The target was an AlpA family phage regulatory protein from Xanthomonadaceae.

Target sequence: MSSIPANNWALHSYPTDGSRTYPPDTMLRLNQVCEITGKKKSSLYKAIADGEFPEPKKIGKRAVAWSANVVFQWVAERPSAR

Starting antibody Fv, numbered sequentially along each chain: VH: EVQLLESGGGLVQPGGSLRLSCAVSGITVSSNNMNWVRQAPGKGLEWIGIIFNLGFSYYATWAKGRFTISRDNSKNTVYLQMNSLRAEDTAVYYCARLHVGYYPRGEESLWGQGTLVTVSS VL: DIQMTQSPSSVSASVGDRVTITCQSSPSAKGIRLSWYQQKPGKAPKLLIYEASNLESGVPSRFSGSGSGTDFTLTISSLQPEDFATYYCGGYRRANFRYTFGGGTKVEIK

A model of the two together, with the target as the first chain:
């Protein structure tokens, strides 16, 4: 039998390093996405155009957002710098 | 040695449900991206969905709503819950680690042997 | 979901022949991470090529992959008897974290 604590699903949640915890379907606005990814607005939109970052969802007539799960999954897929 | 072993296949009636298991050894399911793929007899490969190491799941459009991927980290096992089964769901079902997300040098793609699901009255 | 259109659906060839298989994404999508698989009857698929052109460990050098963007090619430079199999492309789309296989190409040895 495993010795892992009963609440082991929490080991696979969003970052626990003092960062804000987001439910998976939390909608993030552009400024939040830029902070999380470390990208400037122009770099983010270039990545979207290149198919390297997820497109946002519409959340209103002139408003877009991303679900937290796609943003953090993208972060997790970043390769090593070397 | 890394091994993926599917189980839980068998005969099921249309409209029925079935849960497949993928027992994993040699790697930790919570540190890997685990996929389900199926293949109808004499047909091509069809991707069903993925559960990422972070626990998020994504599905092919046709599978969304009927199929659910989950895991039990304490048992090192991935599951595929299939509901409202139809004759066209008859296939061999594989669990697999595909080349998705980050694929570090030296990691191999991995496939189980498959488990047969037959949907028939 | 994107579609991966694979051509031809089958080919008959002789030992020593050069065989070329193509895979095209539809709609035209950027950010595809493309793999090639070999599957023999009764067996699970085996990875040959990852990220369009990288040869998987243990795969013979007669296999090569090329292409980018939406158009990808698998080449077998000199077909061997053990290469009788069905070949699939598989595309991971980084922008939406989804995977699609091509329809397959059956390579038959004359």
């Amino acid at each position: 039998m495993s010795s892992i604590p009963a609440n082991n699903w929490a080991l696979h949640s969003y970052p626990t390093d003092g960062s804000r915890t987001y439910p998976p379907d939390t909608m993030l606005r552009l400024n939040q996405v830029c902070e999380i990814t470390g990208k400037k607005k122009s770099s983010l939109y270039k990545a979207i155009a290149d198919g390297e970052f997820p497109e946002p969802k519409k959340i209103g007539k002139r408003a877009v957002a991303w679900s937290a799960n796609v943003v953090f999954q993208w972060v997790a897929e970043r390769p090593s710098a070397r | 040695e890394v091994q993926l072993l599917e189980s839980g296949g068998g005969l099921v009636q249309p409209g029925g449900s079935l849960r497949l298991s993928c027992a994993v050894s040699g790697i930790t399911v919570s540190s890997n991206n685990m996929n389900w793929v199926r293949q109808a007899p004499g047909k091509g490969l069809e991707w069903i969905g993925i559960i990422f190491n972070l626990g998020f799941s994504y599905y092919a459009t046709w599978a969304k709503g009927r199929f659910t991927i989950s895991r039990d980290n304490s048992k090192n096992t991935v599951y595929l819950q299939m509901n409202s089964l139809r004759a066209e769901d008859t296939a061999v079902y594989y669990c697999a680690r595909l080349h998705v997300g980050y694929y570090p040098r030296g990691e191999e793609s991995l496939w189980g042997q498959g488990t047969l699901v037959t949907v028939s009255s | 979901d994107i579609q991966m259109t694979q051509s031809p659906s089958s080919v008959s060839a002789s030992v020593g022949d050069r065989v070329t298989i193509t895979c095209q994404s539809s709609p035209s999508a950027k950010g595809i991470r493309l793999s090639w698989y070999q599957q023999k009857p009764g067996k699970a698929p085996k990875l040959l090529i990852y990220e369009a052109s990288n040869l998987e460990s243990g795969v013979p050098s007669r296999f090569s992959g090329s292409g980018s963007g939406t158009d990808f090619t698998l080449t077998i430079s000199s077909l061997q008897p053990e290469d009788f199999a069905t070949y699939y492309c598989g595309g991971y789309r980084r922008a939406n974290f989804r995977y699609t296989f091509g329809g397959g190409t059956k390579v038959e040895i004359k």

All structures and binding outcomes described here were computed rather than measured.

## VH F56Y

When VH F56Y was introduced into the starting design, predicted binding improved. In CDR-H2, F56 had rested against target Y14, P24 and N69. The tyrosine retained P24 and N69, exchanged Y14 for F72 and Q73, and hydrogen-bonded to the backbone of target H12. The site appeared to suit an aromatic ring with a polar tip, and this mutant became the incumbent.

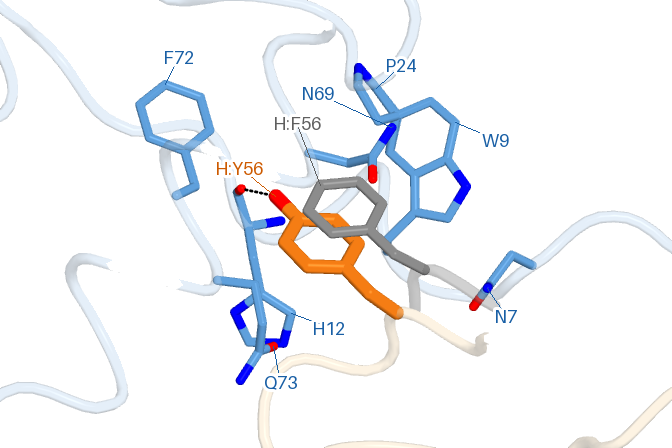
VH F56Y, with the old side chain in gray, the new one in orange and target residues, including H12, P24, N69, F72 and Q73, in blue. Each close-up shows one of several predicted models, with close polar atoms joined by dashes; some don't hold up in repeat predictions, and the text doesn't count them.

## VH Y58V with VL F97Y and Y99L

Following VH Y58V, VL F97Y and VL Y99L, the modelled complex was more stable. In CDR-L3, F97 had lain against target P54, V70, Q73, W74 and E77. Y97 occupied the same site in a shifted pose and added hydrogen bonds to the backbone of V70 and W74. VH Y58V gave up a hydrogen bond to target N69, while neither residue at VL 99 made lasting contact. The new backbone bonds offered a plausible explanation, although this mutant alone could not apportion credit. All three mutations were carried forward.

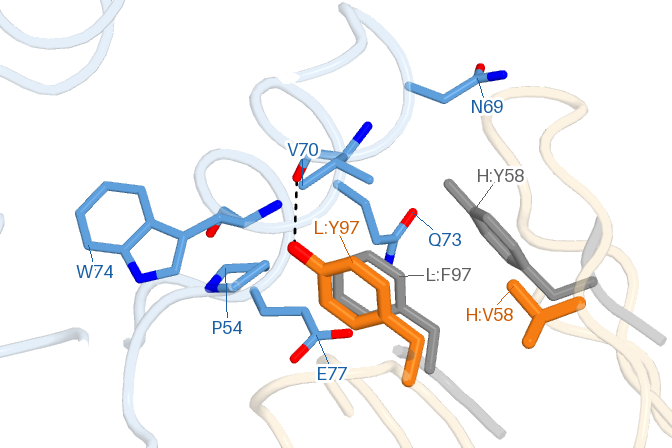
VL F97Y and VH Y58V beside target P54, N69, V70, Q73, W74 and E77.

## VL Y92N

VL Y92N made the binder adhere far less tightly in the prediction. Y92, in CDR-L3, had both hydrogen-bonded to target E77 and pressed against it, whereas the mutant could not be placed reliably on the target. Asparagine can donate hydrogen bonds, but it probably lacked the reach and flat surface of tyrosine. The mutation was discarded.

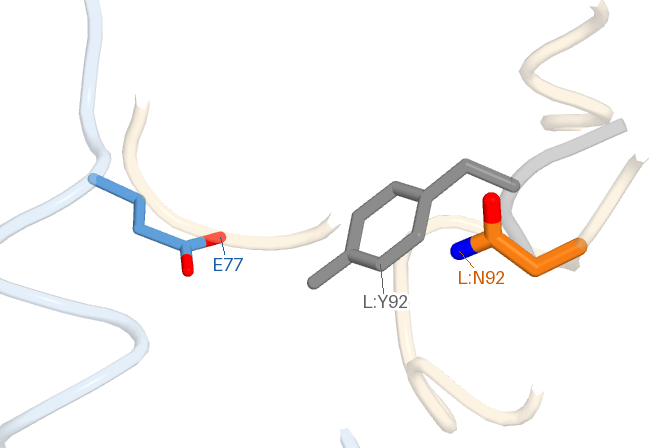
VL Y92N near target E77.

## VL Y97F

Next to the incumbent, the VL Y97F mutant was predicted to bind worse, and it was not retained. Removing the hydroxyl eliminated the bonds to the backbone of target V70 and W74. The ring still met V70, Q73 and W74 but left P54 and E77. As the pose moved, VL R94 traded its salt bridge with target E52 for one with E77 and engaged W74. This reversion isolated the hydroxyl and suggested that it had contributed to the earlier gain.

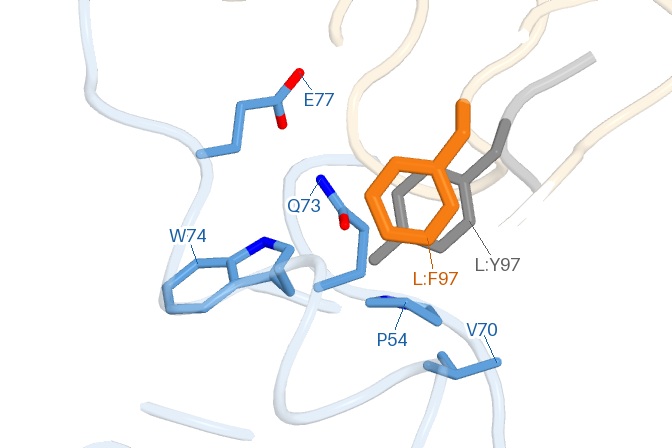
VL Y97F among target P54, V70, Q73, W74 and E77.

## VH F52Y

Mutant VH F52Y behaved in the calculations as a severely compromised binder. Both residues at this CDR-H2 position leaned on target Q73, so the contacts did not explain the loss. The added hydroxyl found no hydrogen-bond partner on the target and may have been costly to bury. F52 was kept.

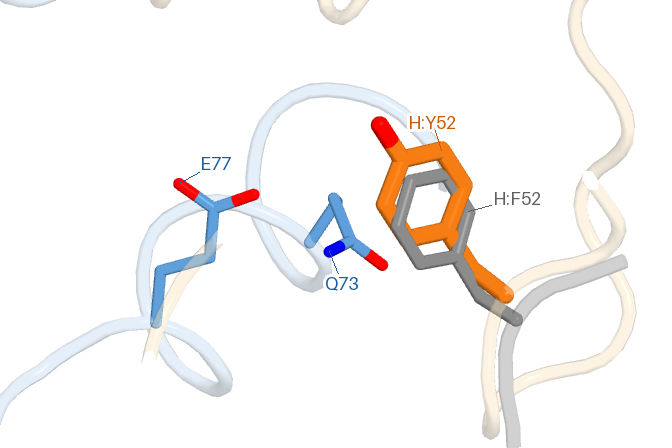
VH F52Y alongside target Q73 and E77.

## VH G101Y with VL R94M and A95L

When VH G101Y, VL R94M and VL A95L were introduced together, predicted binding weakened sharply. In CDR-L3, M94 touched target E52 and W74 but could not reproduce the arginine's salt bridge to E52, which VL R33 took up in an altered pose. L95 kept the alanine's contact with target G51 and added packing and a backbone hydrogen bond with E55. In CDR-H3, Y101 only grazed target E77, as the glycine had, and VL Y97 lost its contact with that residue. Either the lost charge or the added bulk could have been responsible, and all three were dropped.

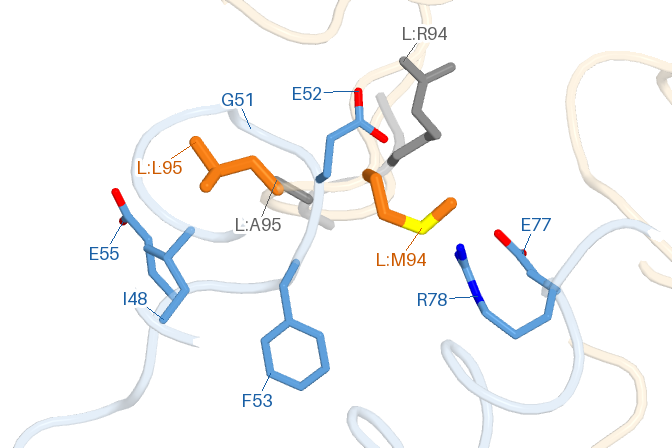
VL R94M and A95L near target G51, E52, E55 and E77.

## VH L54P and G55K

Following VH L54P and G55K, the modelled complex was about equally stable. L54, in CDR-H2, had contacted target Y14, F72 and A76 and hydrogen-bonded to H12 through its backbone. After a change of pose, P54 touched only target L11, and K55 lost the glycine's marginal contact with H12. The contacts did not explain why these losses cost so little, though this loop may have had more than one workable arrangement. The incumbent stood.

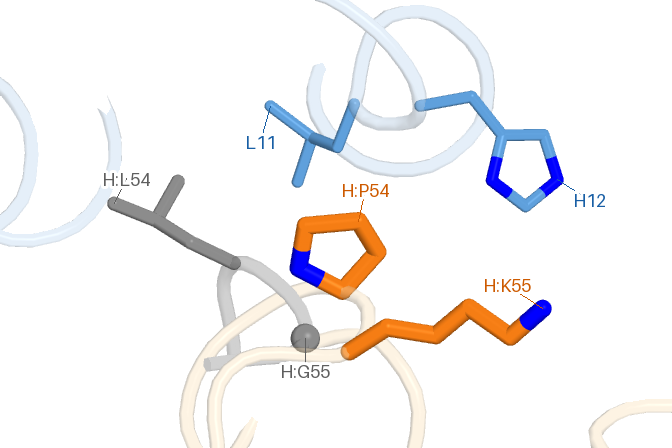
VH L54P and G55K near target L11 and H12, with the old binder laid onto the new pose.

## VL R94Y and Y97N

VL R94Y and Y97N together made the predicted grip on the target far looser. Y94 lay against target E52, W74 and E77 without the arginine's salt bridge, and N97 held none of the tyrosine's contacts. The binder moved, and VL Y92 lost its hydrogen bond to E77. New bonds from VH N33 and Y102 to target E77, and from VH N53 to target Q73, apparently could not replace the CDR-L3 interactions. Neither mutation was kept.

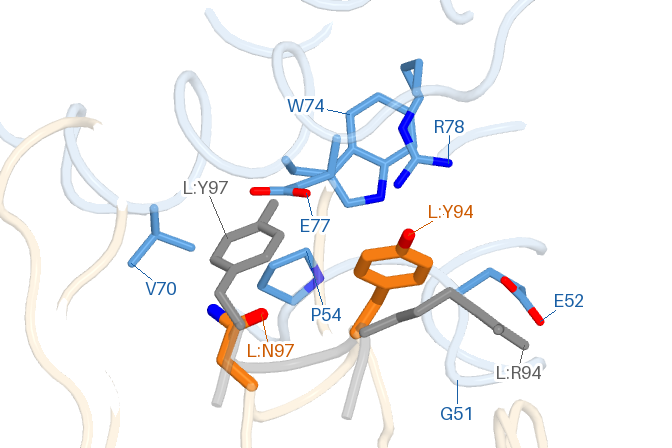
VL R94Y and Y97N beside target E52, P54, V70, W74 and E77.

## VL Y97W

Next to the incumbent, the VL Y97W mutant was predicted to bind much worse and was set aside. Tryptophan still met target V70, Q73 and W74, but lost P54, E77 and the backbone hydrogen bonds. In the resulting pose, VH F52 reached target E77 and VH N53 and L54 engaged Q73, while L54 left Y14 and VL Y92 no longer bonded to E77. The larger ring probably fitted poorly and could not put a donor where the hydroxyl had been.

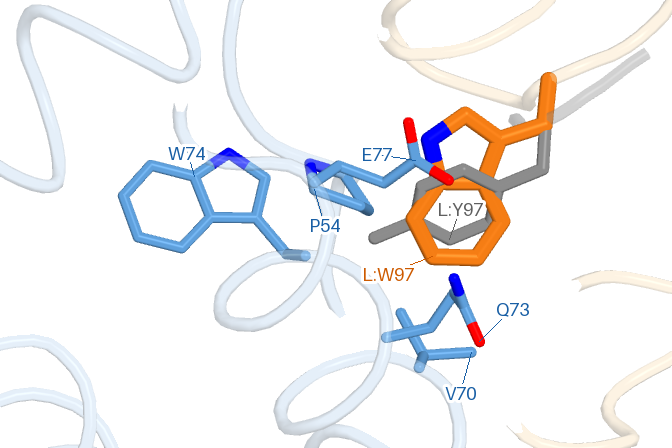
VL Y97W among target P54, V70, Q73, W74 and E77.

## VL G31L

Mutant VL G31L was computed to be a greatly weakened binder. G31, in CDR-L1, had only brushed target D50, G51 and E52, whereas leucine pressed on E52 and the pose changed. A hydrophobic side chain may have crowded this acidic loop region, or the CDR may have needed glycine's backbone freedom. G31 remained.

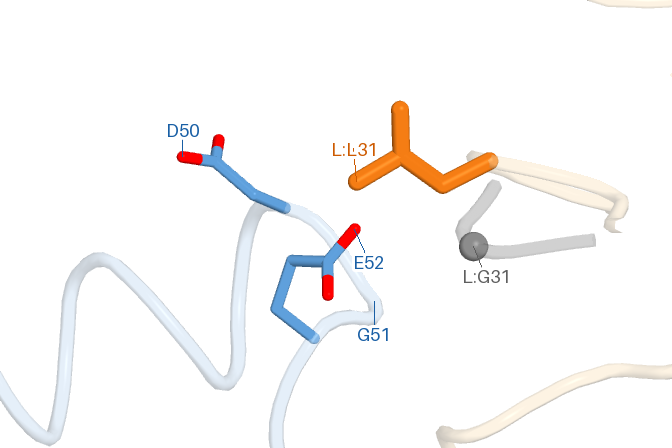
VL G31L facing target D50, G51 and E52.

## VL Y97G

When VL Y97G was introduced, predicted binding fell steeply. Glycine made no lasting contact at the site the tyrosine had filled, and the repositioned binder lost the bond from VL Y92 to target E77. VH N53 and L54 picked up target Q73, and VH Y102 picked up E77, but these contacts seemed a poor substitute for the ring and its hydroxyl. The mutation was rejected.

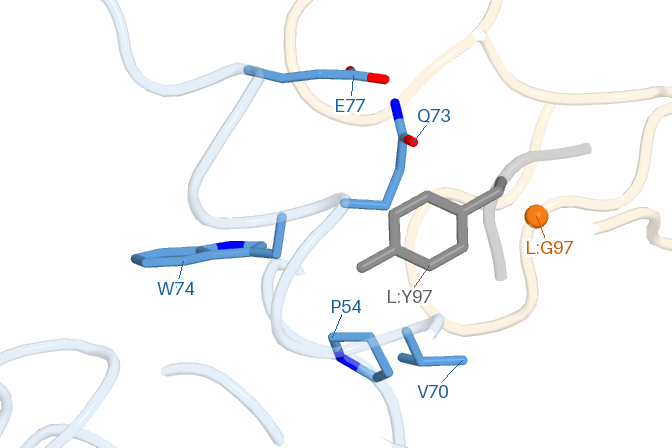
VL Y97G near target P54, V70, Q73, W74 and E77.

## VH N53S and L54I

Following VH N53S and L54I, the modelled complex was more stable, and this mutant became the incumbent. Neither residue at position 53 touched the target consistently. I54 kept the leucine's contacts with target Y14 and F72, exchanged A76 for Q73, and packed against H12 in place of the backbone hydrogen bond. The β-branched side chain may have fitted this largely aromatic patch better, although an indirect effect of S53 on CDR-H2 could not be excluded.

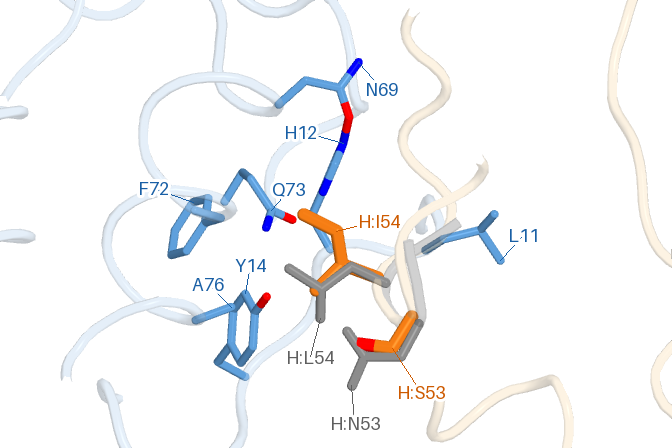
VH N53S and L54I beside target H12, Y14, F72, Q73 and A76.

## VL Y97D

VL Y97D left the binder holding the target far less tightly in the prediction, and it was not adopted. Aspartate retained none of the tyrosine's contacts. As the binder shifted, VL Y92 parted from target E77 and VL R94 lost its salt bridge to E52. Elsewhere, VH S53 and I54 hydrogen-bonded to target Q73, and VL K30 paired with D50. A short, negative side chain was probably ill suited to a largely nonpolar site bordered by E77.

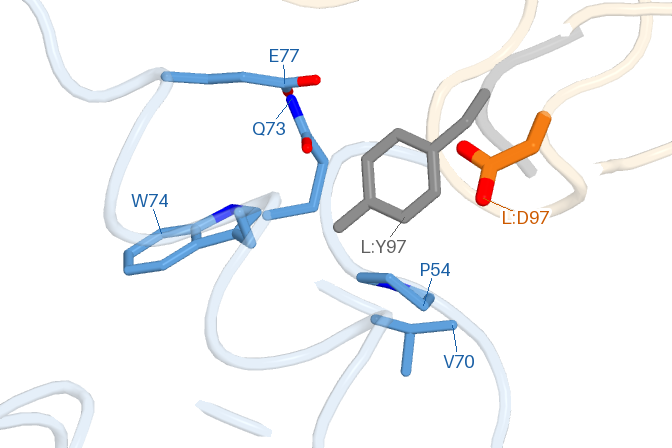
VL Y97D near target P54, V70, Q73, W74 and E77.

## VL Y92H and Y97L

Next to the incumbent, the mutant carrying VL Y92H and Y97L was predicted to bind far worse. No dependable pose emerged, so new contacts could not be assigned. Histidine is shorter than the tyrosine that had bonded to target E77, and leucine cannot offer side-chain hydrogen bonds to V70 and W74. Their separate effects were unresolved, and both tyrosines were kept.

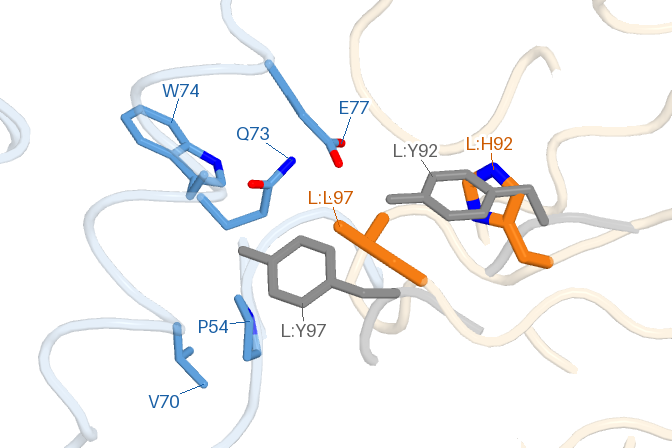
VL Y92H and Y97L near target P54, V70, Q73, W74 and E77, with the mutant laid onto the earlier design's pose.

## VH G55R and Y56D with VL G31T

The mutant combining VH G55R, VH Y56D and VL G31T behaved as a badly impaired binder in the calculations, and its placement was uncertain. By this stage, VH Y56 lay against target N69, V70 and Q73, VH G55 skimmed L11, and VL G31 skimmed D50, G51 and E52. Losing the ring or restricting either glycine position could have caused the decline. None was carried forward.

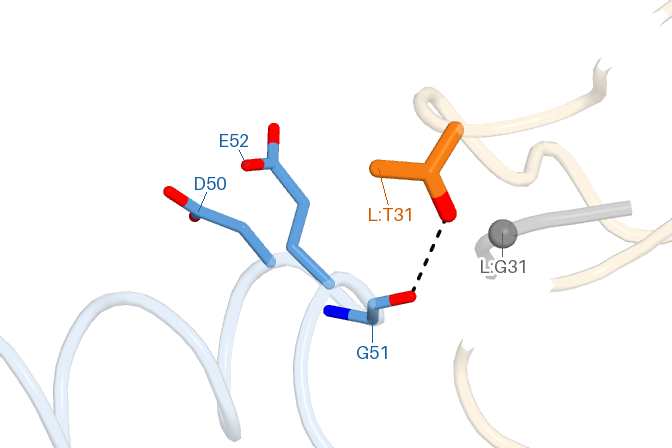
VL G31T facing target D50, G51 and E52.

## VH I54W and Y56S

When VH I54W and Y56S were introduced, predicted binding weakened greatly. W54 contacted target N69 and Q73, abandoning the isoleucine's H12, Y14 and F72. S56 hydrogen-bonded to target N69 but no longer reached V70 or Q73. The displaced binder gained salt bridges from VL R33 to target E52 and from VL R94 to E77, plus a contact between VH Y102 and target R78. Moving the aromatic bulk along CDR-H2 seemed to spoil the fit, and the pair was discarded.

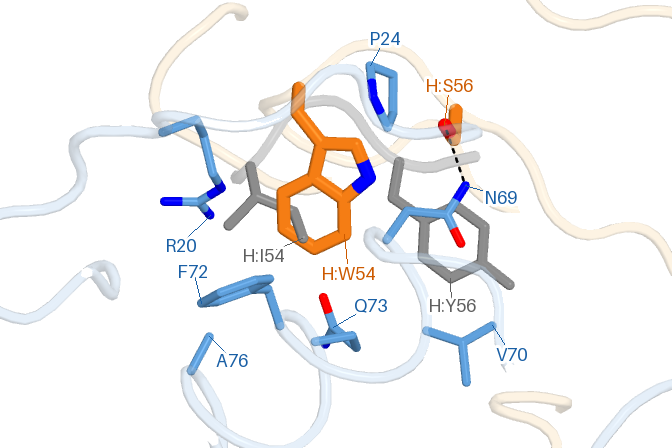
VH I54W and Y56S near target N69, V70, F72 and Q73.

## VH Y102W with VL G31H and A95V

Following VH Y102W, VL G31H and VL A95V, the modelled complex was far less stable. In CDR-H3, W102 packed against target E77 and P79, where the tyrosine had only skirted A76 and R78 to S80. VL H31 went beyond the glycine's light touch to hydrogen-bond with target E52 and the D50 backbone, and VL R94 gained a salt bridge to E77. VL V95 stayed against target G51 but lost the alanine's backbone hydrogen bond. The mostly richer contacts did not explain the result, although loop strain was possible. The incumbent was unchanged.

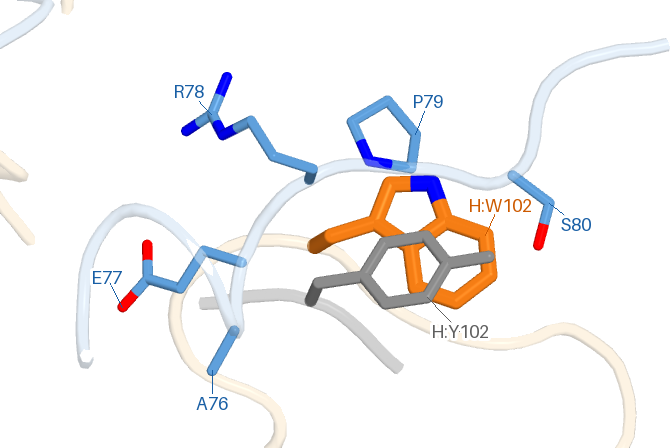
VH Y102W beside target A76, E77, R78, P79 and S80.

## The final design and what the target favored

The best design carried VH N53S, L54I, F56Y and Y58V with VL F97Y and Y99L. It was predicted to bind far better than the starting Fv, through a confidently modelled interface.

Final sequence: VH: EVQLLESGGGLVQPGGSLRLSCAVSGITVSSNNMNWVRQAPGKGLEWIGIIFSIGYSVYATWAKGRFTISRDNSKNTVYLQMNSLRAEDTAVYYCARLHVGYYPRGEESLWGQGTLVTVSS VL: DIQMTQSPSSVSASVGDRVTITCQSSPSAKGIRLSWYQQKPGKAPKLLIYEASNLESGVPSRFSGSGSGTDFTLTISSLQPEDFATYYCGGYRRANYRLTFGGGTKVEIK

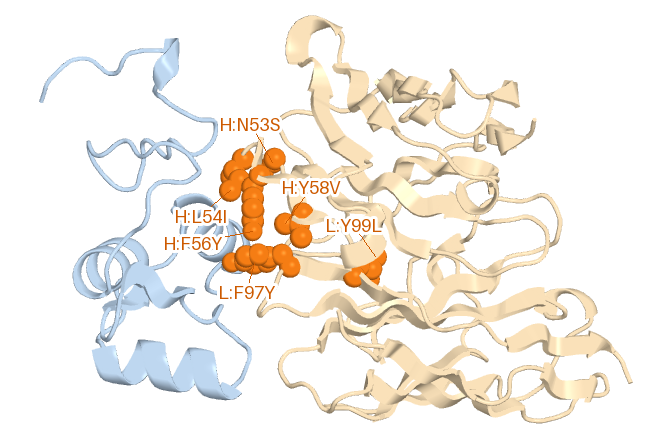
The final complex, with the target in pale blue, the binder in pale orange and side chains that differ from the start as orange spheres.

The predictions favored an interface carried by CDR-L3 and CDR-H2. The clearest preference was for tyrosine at VL 97, with its ring against target P54, V70, Q73 and E77 and hydrogen bonds to the backbone of V70 and W74. Phenylalanine there was worse, and tryptophan, glycine and aspartate were far worse. Tyrosine was also favored at VL 92, bonded to target E77. VL R94 supplied a positive charge for target E52 and the small VL A95 sat against G51, although these two were changed only in combination with other mutations. In CDR-L1, K30 rested on target D50 and glycine was preferred at 31.

In CDR-H2, the predictions favored phenylalanine at VH 52 against target Q73, a medium-sized aliphatic residue at VH 54 against H12, Y14 and F72, and tyrosine at VH 56 against N69, V70 and Q73. They argued against shortening the interface tyrosines, adding a hydroxyl at VH 52 and placing bulk at VL 31. Contacts gained elsewhere did not rescue predicted binding in any mutant that had given up VL Y97.